The target was the E3 ubiquitin-protein ligase RKP of Arabidopsis thaliana, represented by this sequence: KLHGDLDVSVSQREGISVVHHGVGPPIVGLEEFSICGDIRIVKPPLVLESLALFSSARANACIWKGKWMYEVALETSGIQQLGWATLACPFTDQKGVGDADDSYAFDGRRVSKWNKEAEPYGQSWVAGDVIGCCIDLNCDEIYFYRNGVSLGAAFTGIRKLGPGFGYYPAISLSQGERCELNFGAYPF

The starting binder was a nanobody of 123 residues: QVQLQESGGGLVQAGGSLRLSCTTSGFAFKHYAFSWFRQAPGEEREFVGAISFSGGETDYADSVKGRFTISRDNAKNTFYLQMNSLKTEDTAVYYCAADQNLEYTSPSEYDYWGQGTQVTVSS

The two are predicted to dock like this:
């Protein structure tokens, strides 16, 4: 079920910012049945560790309109691809977030943004950093933040489809990489 | 099941050319940096050259600069070493290596290796 409007107080307390312009549960979590690879999950808080060479996962909610942000607290500083993907985006042992044209990622180990190909973007990251992953479908842009500081628009003119299509928070992790996800359950 | 397999080695006269290939499987090729190393009998494995994950940066040992060129073909999951103006001192077993992070010149930094292909340069 979808709400008609985004309520800031609701999004801050319940992780529900996506409910007004998307599809998903009131409290957003990980879609565990669609995980590619092998991810160890610890709750609470929501901490992911890749046990396979390359693992990918989506949240269980998406948006098609409006603005949404989630945060990733890095526990390790290696290769991770953090961003947004459609439901149809193929994840395999060789493809993750940003490898197909309907997905977009930031990778702070290699200081790159990914949409089919890599381009220079952002800053290198270290363990302990908090990466903000924002999508703005009012402006058709995807942004990333590092420790609250904007890295600038990573992608503009992103694909936008009508109701029933949307972008999910999505991450890919190289083996041994760990991170904590915040879909809005606690203040950013 | 990461695999790297070199091919294209053989016997060649000094001044000649060879192209080595390293075909890979079991990982996302375009996310990896690749390097060539070589080892002559009784010597330590030495860096030859590397190519970044994007293909935008290459690096070479001084002994091969201007003669060797590394390239990659993401569509074929293969990278190459074009060796021109070969010298007898280029005789070695050539190994390909892969790493997700960055290209390195030290063998100890690489997690994945091929089994090697012999290049012999005769005078």
């Amino acid at each position: 079920k979808l709400h008609g409007d985004l309520d800031v107080s609701v999004s801050q307390r319940e992780g529900i910012s996506v409910v007004h312009h998307g599809v998903g549960p009131p409290i957003v979590g990980l879609e565990e049945f669609s995980i590619c690879g092998d991810i160890r999950i610890v709750k609470p808080p929501l901490v992911l560790e890749s046990l396979a060479l390359f693992s990918s996962a989506r949240a269980n909610a998406c948006i098609w309109k409006g603005k949404w942000m989630y945060e990733v607290a890095l526990e390790t500083s290696g290769i991770q691809q953090l961003g947004w993907a459609t439901l149809a985006c193929p994840f395999t042992d060789q493809k993750g977030v940003g490898d197909a044209d309907d997905s977009y990622a930031f990778d702070g180990r290699r200081v790159s943004k990914w949409n089919k190909e890599a381009e220079p973007y952002g800053q290198s990251w270290v363990a302990g950093d908090v990466i903000g992953c924002c999508i703005d479908l009012n402006c058709d842009e995807i942004y990333f933040y590092r420790n609250g500081v904007s890295l600038g628009a990573a992608f503009t003119g992103i694909r936008k489809l009508g109701p029933g299509f949307g972008y999910y928070p999505a991450i890919s992790l190289s083996q041994g990489e760990r991170c904590e996800l915040n879909f809005g359950a606690y203040p950013f | 099941q990461v695999q790297l397999q070199e091919s294209g080695g053989g016997l060649v006269q000094a001044g000649g050319s060879l192209r080595l290939s390293c075909t890979t499987s079991g990982f996302a090729f375009k996310h990896y940096a690749f390097s060539w190393f070589r080892q002559a009998p009784g010597e330590e494995r030495e860096f030859v050259g590397a190519i970044s994950f994007s293909g935008g940066e290459t690096d070479y040992a001084d002994s091969v600069k201007g003669r060797f060129t590394i390239s990659r073909d993401n569509a074929k999951n293969t990278f190459y070493l074009q060796m021109n103006s070969l010298k007898t001192e280029d005789t070695a077993v050539y190994y390909c290596a892969a790493d997700q992070n960055l290209e390195y010149t030290s063998p100890s930094e690489y997690d994945y290796w091929g089994q090697g292909t012999q290049v012999t340069v005769s005078s």

The site on RKP combined strands and loops. It offered nonpolar surface at L53, F54, I79, W114 and A118, hydrogen-bonding groups at Q81, Q94, S174 and Q175, and a mixture of charges, with basic K95, R109, R110 and K116 alongside acidic D99 and E117. Residues are numbered sequentially along each chain, without an antibody numbering scheme. None of these binders was made or assayed, and all structures and binding effects are predictions. Each design was compared with its parent sequence, the best one up to that point.

The first design carried F27H in the binder's CDR1. The starting nanobody could not be placed reliably on RKP, so F27 had no assignable partners. Predicted affinity fell. The mutant's placement was also uncertain, leaving no contacts to explain the result.

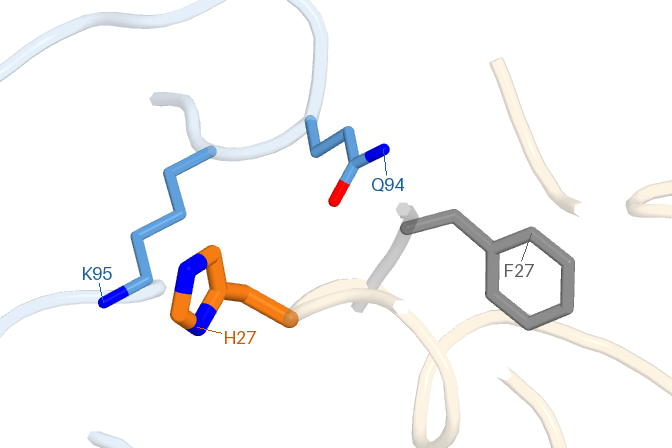
F27H near target Q94 and K95, with the old binder laid onto the new pose, the old side chain in gray, the new one in orange and target residues in blue. Here and below, any dashes link polar atoms that lie close in one sampled model; only those that persist from model to model count as bonds in the text.

H31I exchanged a polar CDR1 ring, whose contacts were likewise unknown, for a branched hydrocarbon. The mutation lowered predicted affinity. No dependable binding mode emerged, so any role for the histidine's hydrogen-bonding groups remained conjecture.

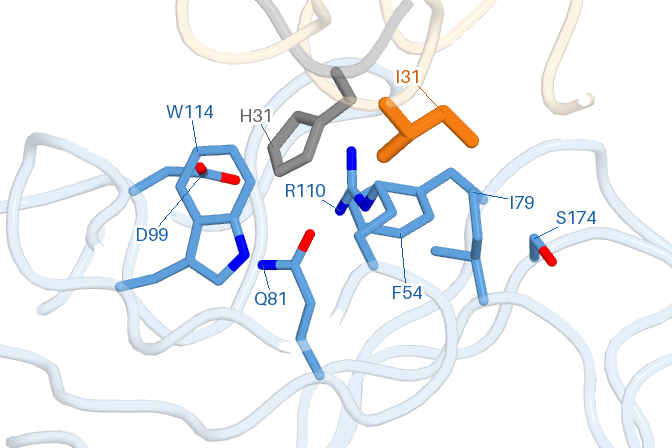
H31I with target F54, I79, Q81, D99, R110, W114 and S174.

In CDR3, Q100H put an imidazole in place of a glutamine that had no established partners. Predicted affinity dropped, and the starting sequence remained the parent. The complex was still too poorly defined to suggest a cause.

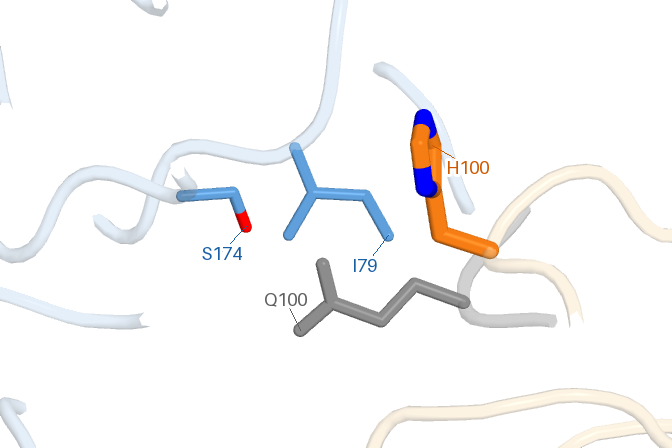
Q100H with target I79 and S174.

Q100R replaced the same glutamine with arginine. Predicted affinity rose sharply, and this design became the parent sequence. The nanobody now took a well-defined position, in which its R100 lay against target F54 and hydrogen-bonded to the backbone of target Q94. Arginine's long reach and flat guanidinium group probably allowed it to do both, outweighing any repulsion from the target's nearby R110.

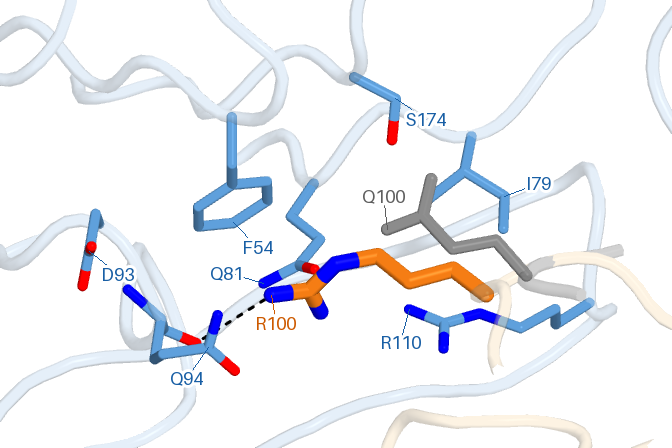
Q100R among target F54, I79, Q81, D93, Q94, R110 and S174.

The next design combined F53M in CDR2 with N101Q in CDR3. In the parent, F53 rested on target R110 and W114, while N101 formed a hydrogen bond with target R109. A large fall in predicted affinity followed, and the model no longer settled on a binding mode. Loss of the aromatic ring or lengthening of the amide side chain could have been responsible, but the pair did not distinguish between them.

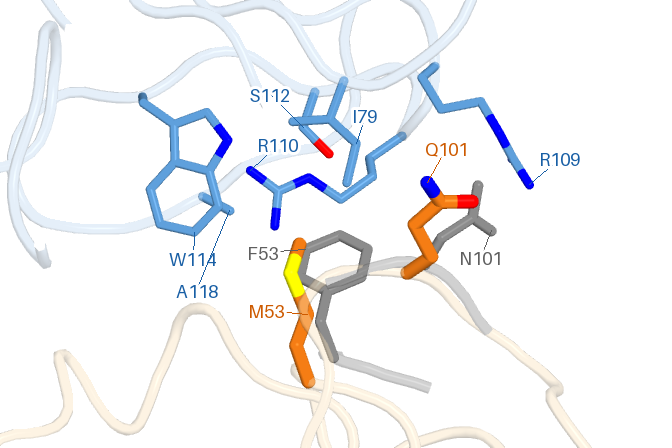
F53M and N101Q with target I79, R109, R110, S112, W114 and A118.

Y112M altered a CDR3 tyrosine that lay against target L53. Predicted affinity fell steeply. The methionine found no lasting partner, and contacts shifted elsewhere: binder V2 and K30 left target Q94 and E117, respectively, binder N101 moved from target R109 to I79, and binder R100 gained a hydrogen bond to target Q81. The flexible side chain apparently failed to hold a nonpolar contact that had helped to orient the nanobody.

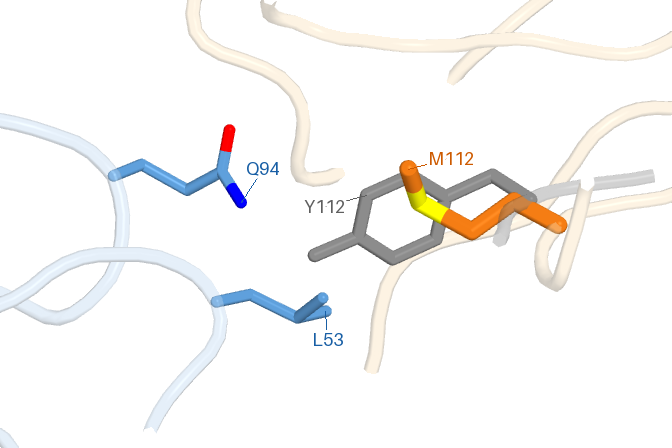
Y112M with target L53 and Q94.

The binder's Y32, in CDR1, both touched target Q94 and hydrogen-bonded to it. With the mutation Y32H, predicted affinity dropped markedly, and the nanobody's position became uncertain. Histidine is also aromatic and polar, but it was probably too short to reproduce the tyrosine's fit with that glutamine.

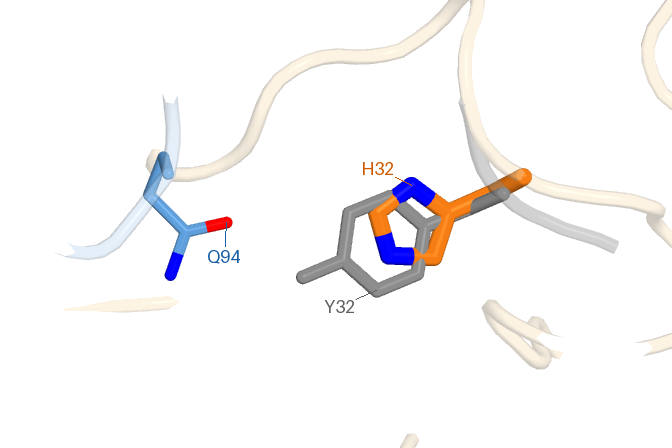
Y32H beside target Q94.

A28D in CDR1 and F53W in CDR2 were introduced together. A28 had contacted target Q94 and formed a hydrogen bond to it through its own backbone, while F53 had covered target R110 and W114. Predicted affinity rose, and both mutations joined Q100R in the parent sequence. D28 kept the alanine's interactions and added packing and a salt bridge with target K95, though it lay near the like-charged target D99. W53 extended the aromatic contact to target A118. Meanwhile, binder K30 lost its salt bridge to target E117 and approached the positive K95, and binder N101 lost its bond to target R109. The new charge pair and the broader ring were both plausible contributors, but neither was examined alone.

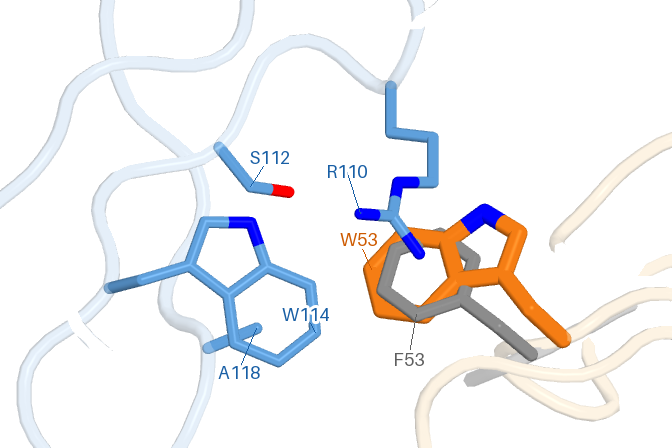
F53W with target R110, S112, W114 and A118.

R100K kept the positive charge of the binder arginine that engaged target F54 and the Q94 backbone. Predicted affinity fell a long way. The lysine only grazed target F54, I79, Q81 and Q94. Binder D28 also lost its backbone hydrogen bond and its packing against target Q94 and K95, although binder F27 and Y112 picked up contacts with Q94. Charge alone thus seemed insufficient. Taken with glutamine and histidine, lysine suggested that this position needed length together with a planar group of hydrogen-bond donors.

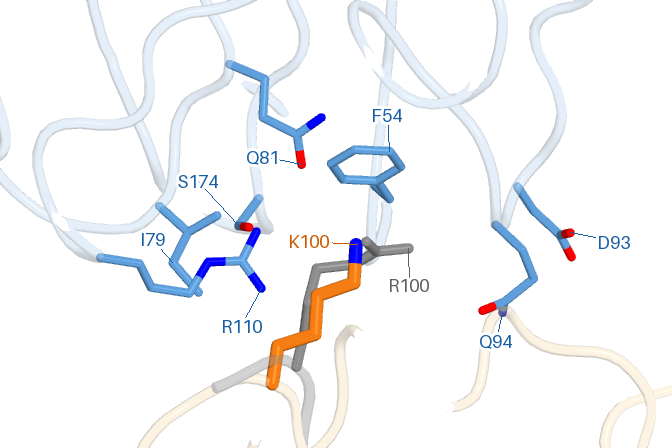
R100K among target F54, I79, Q81, D93, Q94, R110 and S174.

N101S shortened a CDR3 residue that now leaned on target I79. Predicted affinity was essentially unchanged, and the parent sequence was retained. Serine kept that contact and added packing and a hydrogen bond with target R110. Binder R100 gained a hydrogen bond to target Q81 and a salt bridge to target D99, and binder K30 met target K116, while binder D111 left target L53. The added interactions brought no evident net benefit, perhaps because polar groups must give up water to form them.

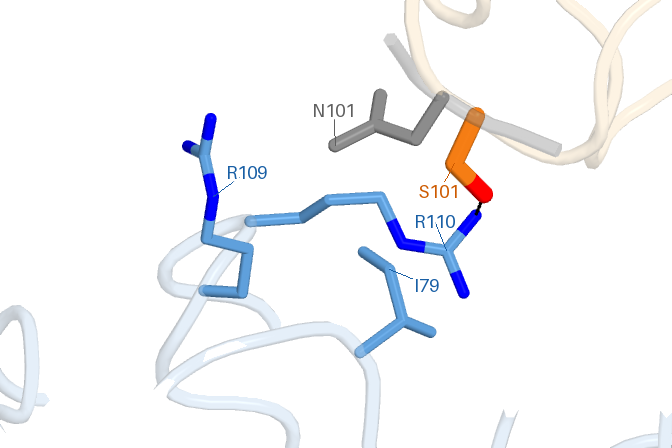
N101S with target I79, R109 and R110.

N101Q, this time alone, added a methylene to the asparagine that touched target I79. The result was a fall in predicted affinity. Glutamine reached instead to target S174 and hydrogen-bonded to the backbone of target Q175. Binder R100 again paired with target D99, and binder D111 again parted from target L53. The longer side chain may have been hard to accommodate beside I79, forcing a less favorable arrangement of the loop.

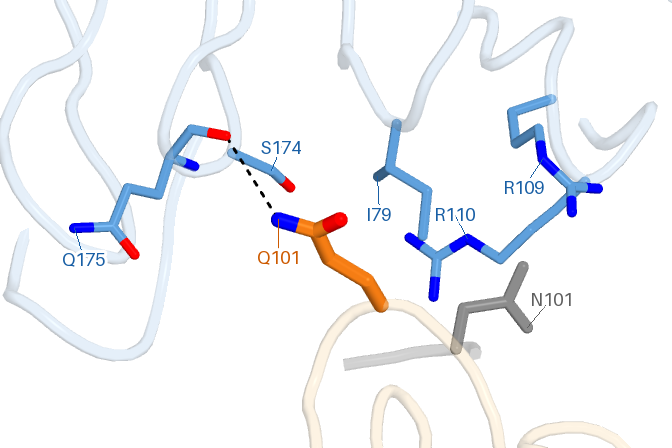
N101Q with target I79, R109, R110, S174 and Q175.

W53N substituted a small amide for the CDR2 indole that spanned target R110, W114 and A118. Predicted affinity plunged, and no reliable complex was obtained. A broad aromatic face suits arginine and tryptophan neighbors, and its removal was the likely cause. That reading also agreed with the earlier paired mutations that placed methionine or tryptophan here.

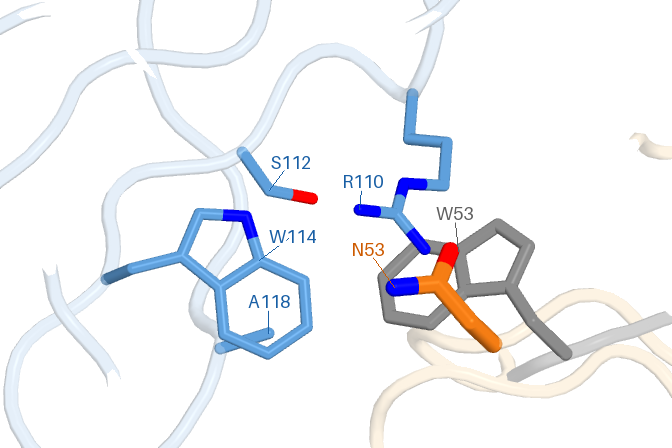
W53N with target R110, S112, W114 and A118.

N101G removed the binder side chain that rested on target I79. Predicted affinity rose greatly, making this design the new parent sequence. Glycine itself only brushed target I79 and R110, but the neighboring binder L102 settled onto I79, and binder R100 engaged target Q81 and D99. Those arginine interactions had also appeared with serine, so they could hardly explain the rise alone. More likely, the lack of a side chain or glycine's backbone freedom let CDR3 bring its leucine onto nonpolar surface, a gain seen with neither serine nor glutamine.

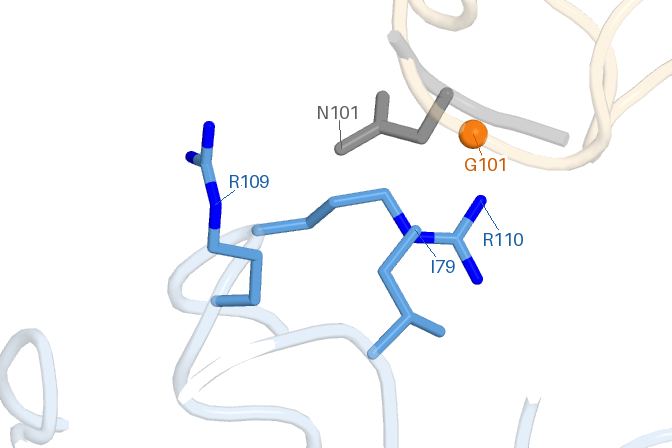
N101G with target I79, R109 and R110.

Another design paired D28L with Y112L. In the parent, D28 contacted target Q94 and formed the salt bridge with target K95, while Y112 lay on target L53. Predicted affinity declined, and neither mutation was kept. L28 preserved the interactions with Q94 and touched target D99 but gave up K95, and L112 still reached L53. Binder K30 moved away from K95 and regained its salt bridge with target E117. Losing the aspartate's charge pair or the tyrosine's ring could each have been costly, and their shares could not be separated.

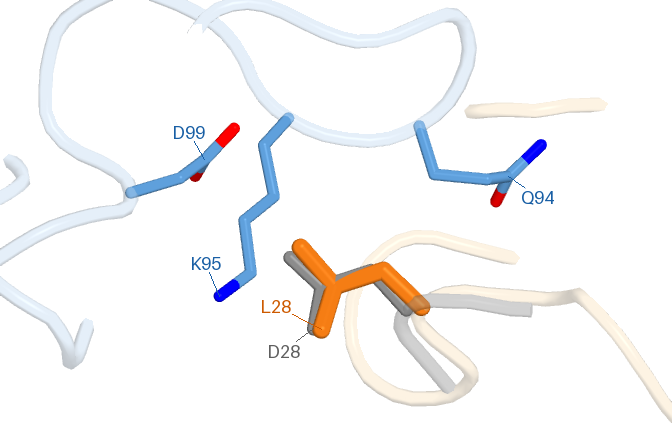
D28L with target Q94, K95 and D99.

The best design of the series carried A28D, F53W, Q100R and N101G, with a confidently modelled interface and a predicted affinity far above that of the start. Its sequence was: QVQLQESGGGLVQAGGSLRLSCTTSGFDFKHYAFSWFRQAPGEEREFVGAISWSGGETDYADSVKGRFTISRDNAKNTFYLQMNSLKTEDTAVYYCAADRGLEYTSPSEYDYWGQGTQVTVSS

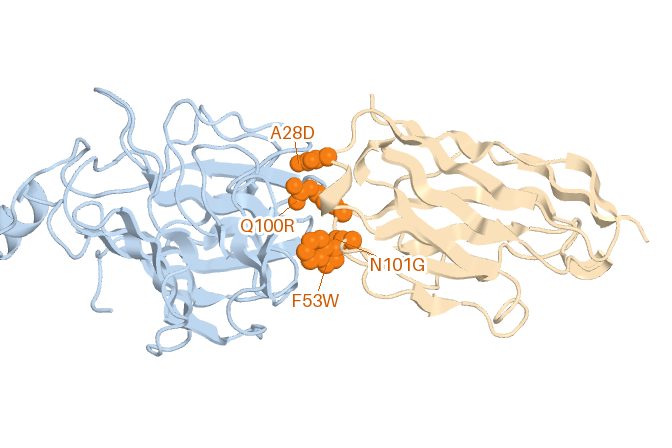
The whole final complex, with RKP in pale blue, the nanobody in pale orange and the side chains that differ from the start as orange spheres.

The predictions favored a binder with arginine at position 100, where one side chain could lie on target F54, hydrogen-bond to target Q81 and the Q94 backbone, and pair with target D99. They favored glycine at 101, with binder L102 against target I79 and R109, and a large aromatic residue at 53 over target R110, W114 and A118. Tyrosine was preferred at binder position 32, facing target Q94, and at 112, facing target L53. Binder H31, which hydrogen-bonded to target D99 and R110 in the final model, ranked above isoleucine in the starting sequence. Aspartate at 28 complemented target K95, although its support came only from paired mutations. The predictions argued against lysine, histidine or glutamine at 100, a longer side chain at 101, a nonaromatic residue at 53, methionine at 112, and histidine at 27 or 32.